The binder covers a patch on a CinA C-terminal domain-containing protein from unclassified Candidatus Omnitrophota. Helices and loops both contribute to this surface, where leucine and tyrosine side chains lie alongside positively charged arginines and a lysine. Nothing here is measured in a laboratory: the structures are computed, and each effect is judged from the modelled interface.

Target sequence, possibly one domain of the protein: MSKTKELFSLLKKEKKTVALCESVTAGLVSYLLTRFSGASQIFKLGTAAYSLEAKNKLFGIPQKKLKETQGVSEGIARILAEKIRKLINSDIGASIVGFAGPKAKRGMKGVIFVGFSDKNKTVVKKIKLKGERNTIRKKAALLLIEFILENLKQ

Starting binder, a 77-residue minibinder: MTAKEVLDMLIDALFDAADEPTIEEQIAIFEEKIAEGEAEYAEIKAGEQTEEEEELLELIKGLLDFLKGRLEALKAQ

Predicted complex (target, then binder):
Amino acid sequence: MSKTKELFSLLKKEKKTVALCESVTAGLVSYLLTRFSGASQIFKLGTAAYSLEAKNKLFGIPQKKLKETQGVSEGIARILAEKIRKLINSDIGASIVGFAGPKAKRGMKGVIFVGFSDKNKTVVKKIKLKGERNTIRKKAALLLIEFILENLKQ
Amino acid sequence: MTAKEVLDMLIDALFDAADEPTIEEQIAIFEEKIAEGEAEYAEIKAGEQTEEEEELLELIKGLLDFLKGRLEALKAQ
Repeated sequence: MSKTKELFSLLKKEKKTVALCESVTAGLVSYLLTRFSGASQIFKLGTAAYSLEAKNKLFGIPQKKLKETQGVSEGIARILAEKIRKLINSDIGASIVGFAGPKAKRGMKGVIFVGFSDKNKTVVKKIKLKGERNTIRKKAALLLIEFILENLKQ
Repeated sequence: MTAKEVLDMLIDALFDAADEPTIEEQIAIFEEKIAEGEAEYAEIKAGEQTEEEEELLELIKGLLDFLKGRLEALKAQ
């Protein structure tokens, strides 16, 4: 995992802390980052907020908004990244939500939103991934890692 | 099973458990897949490994520990 190691090394080098809110990826990114020695220096919190109830209770997102979006939108990704960062006072908050299938609304299967938040900005990227449910989830985890890395290098 | 297949199986267990509606079903998946993963890890570890297999075994061991932590948290509920 050269991108994962690159991200870990850059976070350590720059002394940046990160918090993650994972939905569709179920904690896989948290595992990938925390397997390195010294991870506690940069990894502050990872939550698997998989259900709409978890998003409501942990982050205060109104149930109406969650039902309208099924917990998957640019706005949801933005809110989650910002709130997880502020919750633990990390330098970076990041989020990932999406539809892995097999069932999704018309055109939504494989739609992933990744969010990045620091003190200066919050950005979200939308991408559509192809594959079976668990293949999409593995690809989505790598997408989040790459997105965080891209935003750190800017 | 190859080391790559064992790693994929354990990643799938993380996803499949997250899809289950009850804590009991999640526990069952983790217990089954952790036990299978530990058996496969031990079998591969007992043989000779390429450099690539040694790296995969480290990932497998780390993921087994991660899943065990998830299992313990579920049982504490």

On the binder's first helix, Ile11, Leu14 and Phe15 gather around target Leu28, while Asp8, Asp12, Asp16 and Asp19 make polar contacts with a region containing target Tyr50, Arg133, Asn134, Arg137 and Lys138. On its third helix, Leu59, Leu63 and Phe66 meet target Tyr31. Every mutation is made in the binder, and each candidate is built from and compared with the current lead, initially this starting design.

What happens with asparagine in place of Asp16, arginine in place of Gly62 and tyrosine in place of Leu63?

Prediction: The modelled interface deteriorates sharply, and the binder cannot be placed reliably. In the lead, Asp16 hydrogen-bonds to target Asn134, Gly62 grazes target Tyr31, and Leu63 rests against that ring. Larger side chains might crowd the tyrosine, but the mutations cannot be judged separately.

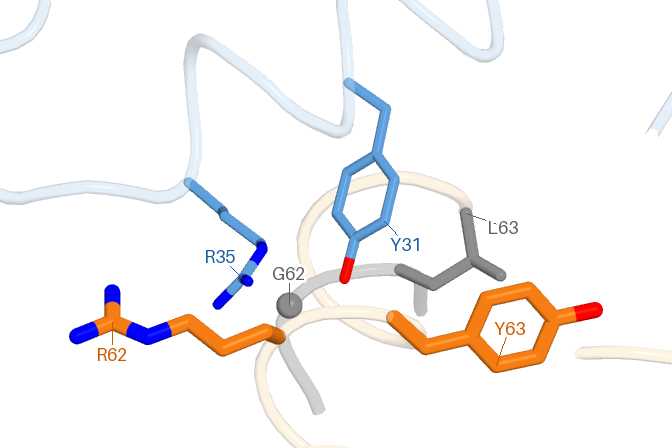
Tyrosine in place of Leu63 and arginine in place of Gly62, overlaid on the lead's pose near target Tyr31 and Arg35, with old side chains gray, new ones orange and target residues blue. The close-ups each come from a single predicted structure, whose polar contacts are dashed; a bond that most other predictions lack is treated as absent in the text.

How does tryptophan in place of Phe66, on the third helix, fare?

Prediction: The mutation is predicted to be harmless, with no clear gain, so the lead stays. The larger ring lies against target Tyr31 as phenylalanine does. Binder Leu14 and Arg70 both lose their contacts with target Ala26, apparently at little net cost.

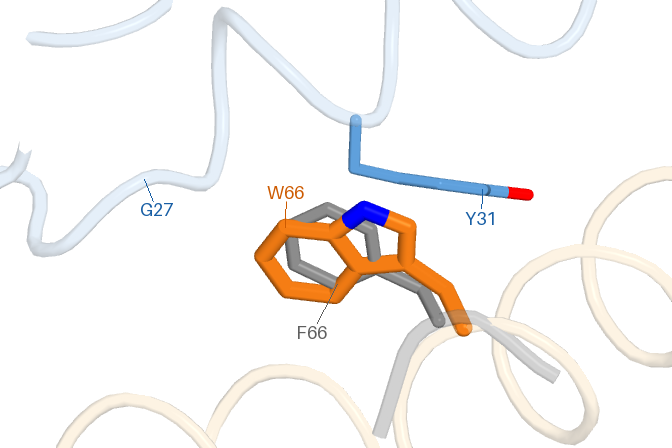
Tryptophan in place of Phe66, with target Gly27 and Tyr31.

What follows from leucine in place of Ile11, threonine in place of Phe15 and tyrosine in place of Leu63?

Prediction: This candidate is predicted to destabilize the complex severely, leaving no trustworthy arrangement. The lead's Phe15 nestles among target Thr25, Leu28, Asn134, Arg137 and Lys138, and its neighbor Ile11 shares Leu28 and Lys138. Small, polar threonine probably cannot fill the ring's space, although either accompanying mutation could contribute.

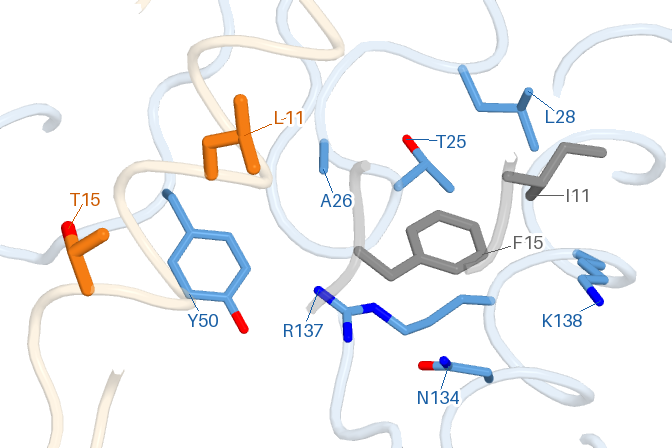
Threonine in place of Phe15 and leucine in place of Ile11, overlaid on the lead's pose near target Leu28, Arg137 and Lys138.

What is the effect of asparagine in place of Leu63 alone?

Prediction: It is expected to hurt greatly, and the binder's position becomes uncertain. Leu63 offers target Tyr31 a nonpolar side chain and a backbone hydrogen bond. Asparagine is similar in size but polar, which suggests that the ring needs a hydrophobic partner here.

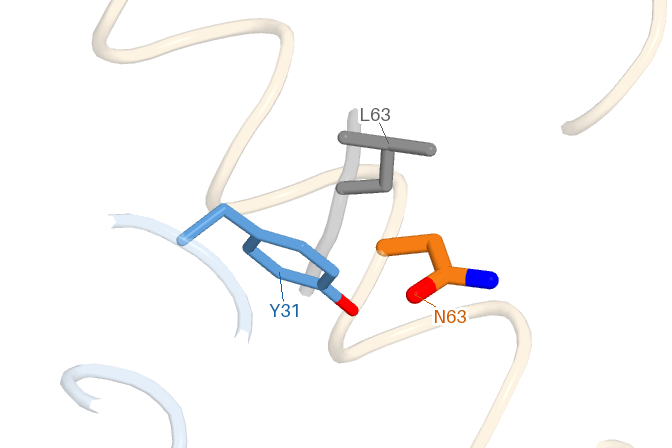
Asparagine in place of Leu63, overlaid on the lead's pose beside target Tyr31.

What about valine in place of Phe15, on the first helix?

Prediction: Predicted binding is far weaker, with no dependable model of the complex. Valine is hydrophobic but much shorter than phenylalanine. It probably cannot span the gap from target Leu28 to the aliphatic stems of target Arg137 and Lys138, so nonpolar character alone seems insufficient.

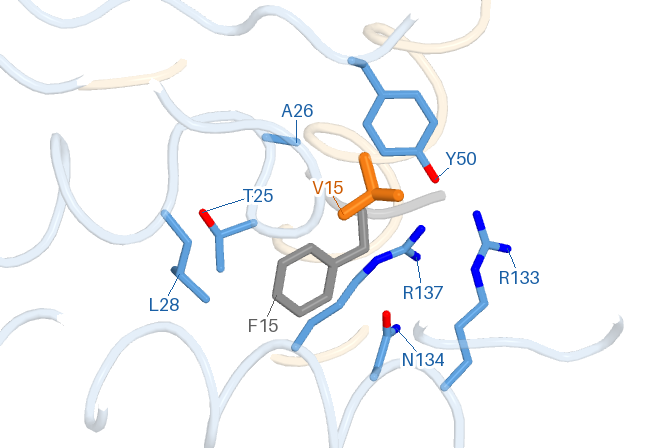
Valine in place of Phe15, with target Thr25, Leu28, Asn134 and Arg137.

How does the complex respond to asparagine in place of Leu59?

Prediction: The mutation is predicted to be very harmful, and no convincing docking emerges. Leu59 leans against target Arg35 while its backbone hydrogen-bonds to target Tyr31. Despite its charged tip, arginine has a hydrocarbon stem, which a polar amide probably covers poorly.

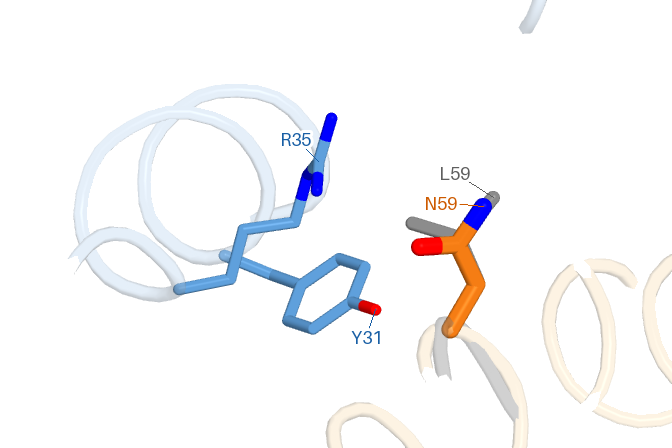
Asparagine in place of Leu59, overlaid on the lead's pose near target Tyr31 and Arg35.

What results from aspartate in place of Phe15, phenylalanine in place of Leu59 and leucine in place of Gly62?

Prediction: The modelled interface deteriorates drastically, and its geometry cannot be trusted. This candidate removes the ring beside target Leu28 and adds bulk near target Tyr31 and Arg35. Both contacting helices change, so the cause remains unresolved.

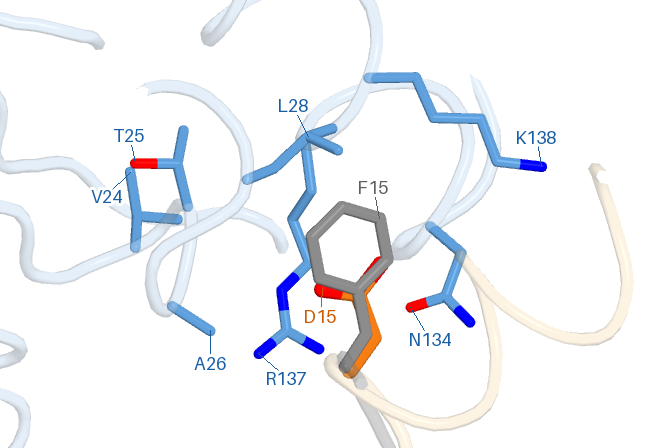
Aspartate in place of Phe15, overlaid on the lead's pose near target Leu28, Arg137 and Lys138.

What does leucine in place of Ile11 do by itself?

Prediction: Predicted binding is weaker. Isoleucine touches target Leu28 and Lys138, whereas leucine keeps only Lys138. Binder Asp12 also loses its salt bridge to that lysine, though Phe15 gains contact with target Ala26. The two side chains are isomers, so isoleucine's branching close to the backbone seems to fit this spot better.

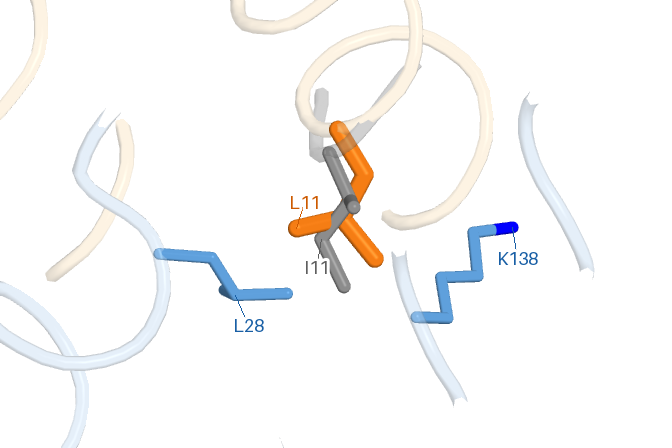
Leucine in place of Ile11, with target Leu28 and Lys138.

How does a candidate fare with leucine in place of Phe15, leucine in place of Gly62 and lysine in place of Arg70?

Prediction: It is expected to hurt badly, and the binder finds no reliable placement. Leucine offers target Leu28 and its neighbors less surface than a ring, position 62 grows beside target Tyr31, and lysine may not reproduce Arg70's hydrogen bond to the backbone of target Ala26. Any of these could matter.

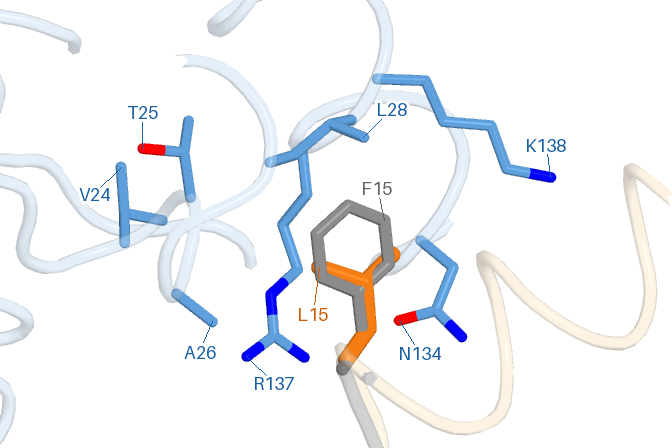
Leucine in place of Phe15, overlaid on the lead's pose near target Ala26, Leu28 and Arg137.

What happens with isoleucine in place of Leu59, isoleucine in place of Leu64 and tryptophan in place of Phe66?

Prediction: The modelled interface improves, and this candidate becomes the current lead, carrying all three mutations forward. Ile59 keeps leucine's contacts with target Tyr31 and Arg35, while position 64 has no persistent target contact before or after. Trp66 reaches target Gly27 as well as Tyr31. Binder Phe15 gains contact with target Ala26, and Arg70 loses its hydrogen bond there. Tryptophan alone makes little difference, so the gain probably involves an isoleucine or the combination.

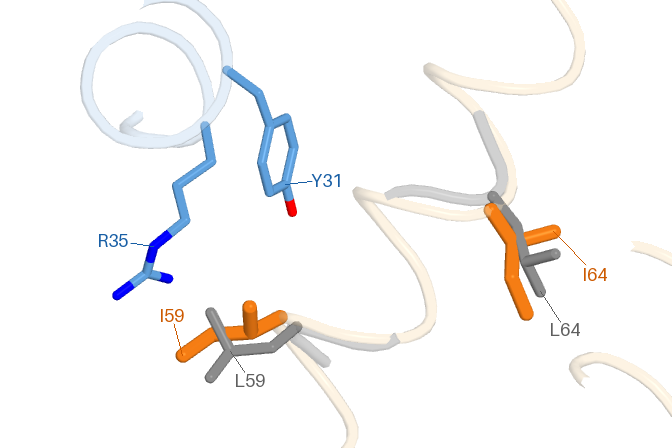
Isoleucine in place of Leu59 and of Leu64, with target Tyr31 and Arg35.

What is the effect of aspartate in place of Glu58, on the third helix?

Prediction: Predicted binding is essentially unchanged, and the mutation is not kept. Glutamate makes no lasting contact with the target, whereas aspartate forms a salt bridge with target Arg35. An ion pair that competes with water often yields little, which may be the case here.

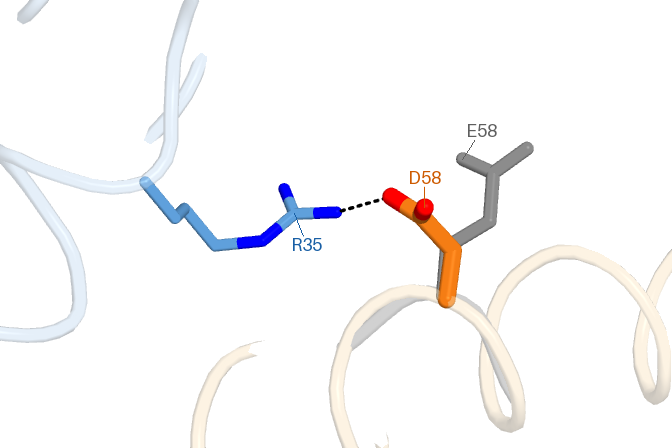
Aspartate in place of Glu58, with target Arg35.

What about alanine in place of Ile60, on the same helix?

Prediction: The mutation is predicted to stabilize the complex, and this candidate becomes the current lead. Neither side chain touches the target steadily, so contacts do not explain the gain. Alanine favors helices and takes less room, and it may help the third helix settle.

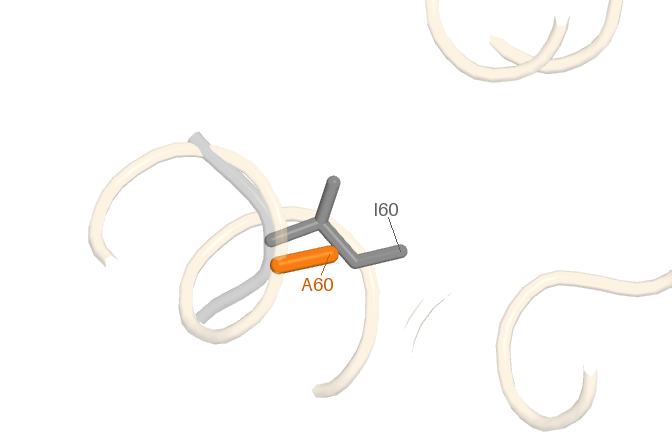
Alanine in place of Ile60, with no target residue close enough to be drawn.

What follows from isoleucine in place of Ala18, glutamine in place of Ile59 and alanine in place of Leu63?

Prediction: Together they are predicted to be highly harmful, leaving the arrangement of the proteins in doubt. Ala18 just brushes target Ala26, Tyr50 and Arg137, where isoleucine may be cramped. The other mutations strip hydrophobic surface from beside target Arg35 and Tyr31. Their individual shares are unknown.

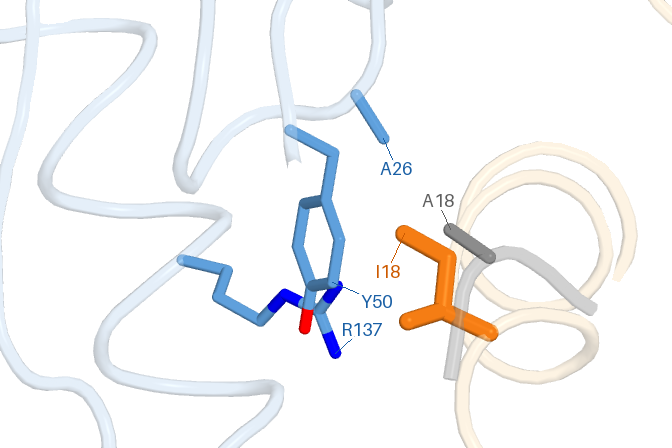
Isoleucine in place of Ala18, overlaid on the lead's pose near target Ala26, Tyr50 and Arg137.

How does valine in place of Leu63 compare?

Prediction: Predicted binding is much weaker. Valine retains both the side-chain contact and the backbone hydrogen bond with target Tyr31, but binder Ile59 loses its own hydrogen bond to that residue. Taken with the asparagine result, this suggests that position 63 needs leucine's shape as well as its hydrophobicity.

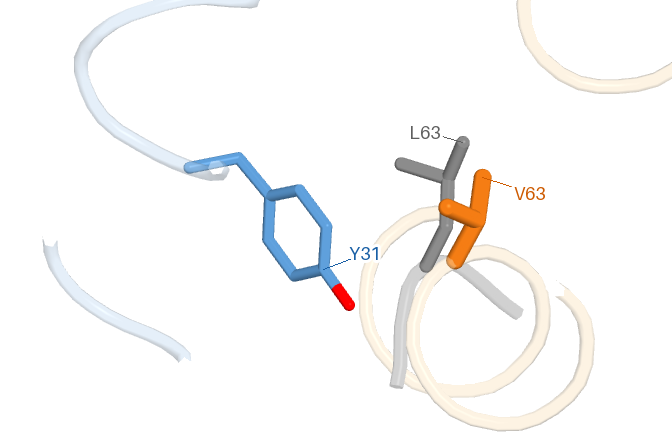
Valine in place of Leu63, with target Tyr31.

What does aspartate in place of Phe15 do on its own?

Prediction: It is predicted to destabilize the complex profoundly, and no credible docking remains. Target Arg137 and Lys138 might seem to invite an acid, but phenylalanine makes nonpolar contact with them and with target Leu28. Like valine, aspartate probably leaves that space underfilled, and it would also bury a charge.

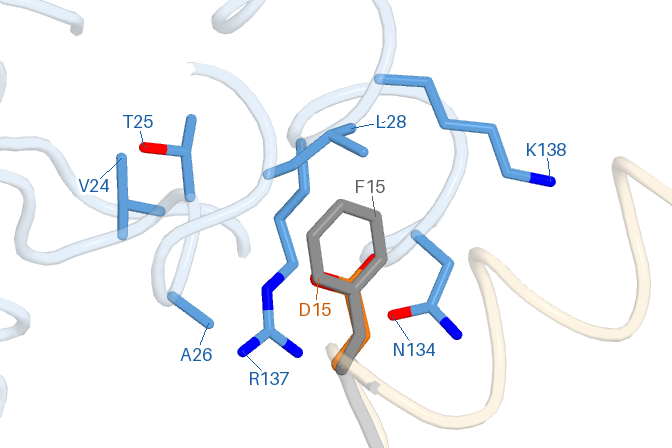
Aspartate in place of Phe15, overlaid on the lead's pose near target Leu28, Asn134, Arg137 and Lys138.

What results from valine in place of Ile11, alanine in place of Leu14 and alanine in place of Leu63?

Prediction: The modelled interface deteriorates greatly. Val11 still touches target Leu28 and Lys138, and Ala63 still meets target Tyr31, but Ala14 loses leucine's hold on target Ala26 and Leu28. The binder shifts, and its Trp66 comes against Leu28. Shrinking these side chains together plausibly leaves a gap that the binder moves to close.

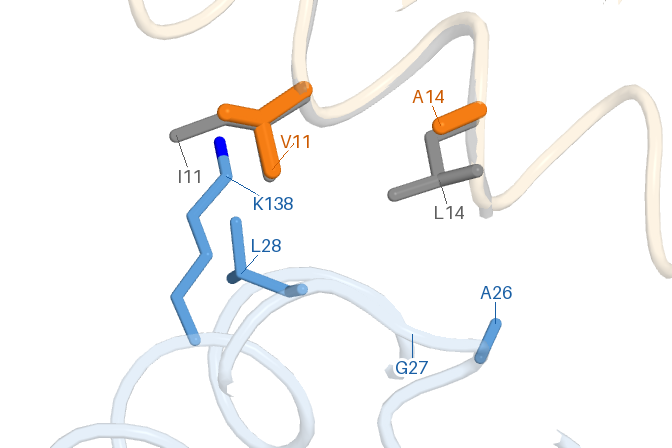
Valine in place of Ile11 and alanine in place of Leu14, with target Ala26, Leu28 and Lys138.

How does the complex respond to glycine in place of Ala18, arginine in place of Glu58 and phenylalanine in place of Leu63?

Prediction: This combination is expected to hurt substantially. Of alanine's faint contacts with target Ala26, Tyr50 and Arg137, Gly18 keeps only Tyr50. Arg58 loses the light touch that glutamate has on target Tyr31 in this lead, while Phe63 preserves leucine's contacts. These small changes hardly explain the drop. Glycine may loosen the helix, arginine may repel target Arg35, or the ring may fit poorly.

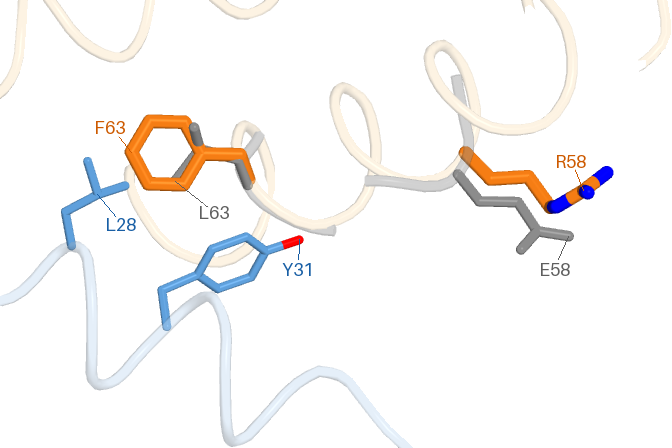
Phenylalanine in place of Leu63 and arginine in place of Glu58, with target Leu28 and Tyr31.

What happens with leucine in place of Phe15, leucine in place of Gly62 and tyrosine in place of Trp66?

Prediction: Predicted binding falls steeply. Leu15 keeps target Asn134, Arg137 and Lys138 but no longer reaches target Thr25 or Leu28. Leu62 now lies against target Arg35, which Ile59 ceases to touch. Tyr66 stays against target Tyr31, and new hydrogen bonds link Tyr66 and Arg70 to the target backbone at Gly27 and Ala26, respectively. However, binder Asp8 loses its salt bridge to Lys138, and Leu63 its hydrogen bond to Tyr31. The losses appear to outweigh the gains, though no single mutation can be blamed.

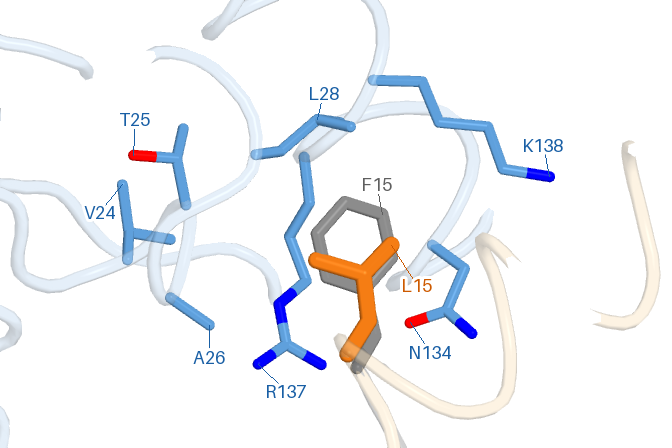
Leucine in place of Phe15, with target Thr25, Leu28, Asn134 and Arg137.

What is the effect of leucine in place of Ile59?

Prediction: The mutation is predicted to be harmful, and the lead keeps isoleucine. Both residues touch target Arg35 and hydrogen-bond through the backbone to target Tyr31, so the difference may lie in finer details of fit. This reversal isolates position 59 and suggests that isoleucine contributes to the earlier three-mutation gain.

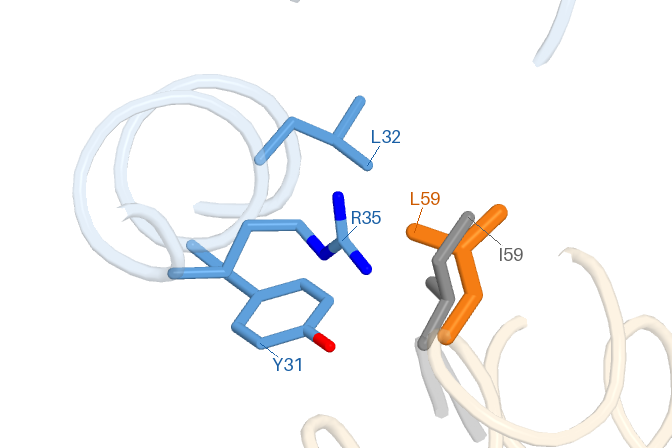
Leucine in place of Ile59, with target Tyr31, Leu32 and Arg35.

The best design overall carries isoleucine in place of Leu59, alanine in place of Ile60, isoleucine in place of Leu64 and tryptophan in place of Phe66. Its predicted binding is far stronger than that of the starting design, and its interface is modelled with confidence.

Final binder: MTAKEVLDMLIDALFDAADEPTIEEQIAIFEEKIAEGEAEYAEIKAGEQTEEEEELLEIAKGLIDWLKGRLEALKAQ

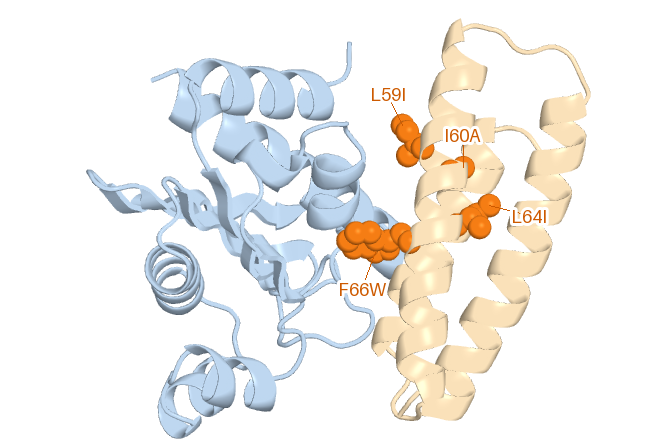
The whole final complex, with the target pale blue, the binder pale orange and the side chains that differ from the start as orange spheres.

For this target, the predictions favor closely fitted hydrophobic side chains around its Leu28 and Tyr31. On the binder's first helix, that means phenylalanine at 15 and isoleucine over leucine at 11, with Leu14 alongside. On the third, it means leucine at 63, isoleucine at 59 and an aromatic ring at 66, where phenylalanine and tryptophan do about equally well. Alanine is favored at 60, away from the target, while the contribution of Ile64 is unresolved.

Acidic binder residues complement the target's positive charge: Asp8 and Asp12 pair with Lys138, Asp19 with Arg133 and Arg137, and, in the final design, Glu55 with Arg35. None is tested alone, and adding a salt bridge at 58 brings no predicted benefit. The predictions argue against small or charged side chains at 15, polar ones at 59 or 63, and shortening Leu63. Enlarging Gly62 or putting a ring at 63 also warrants caution, although those mutations appear only in combinations.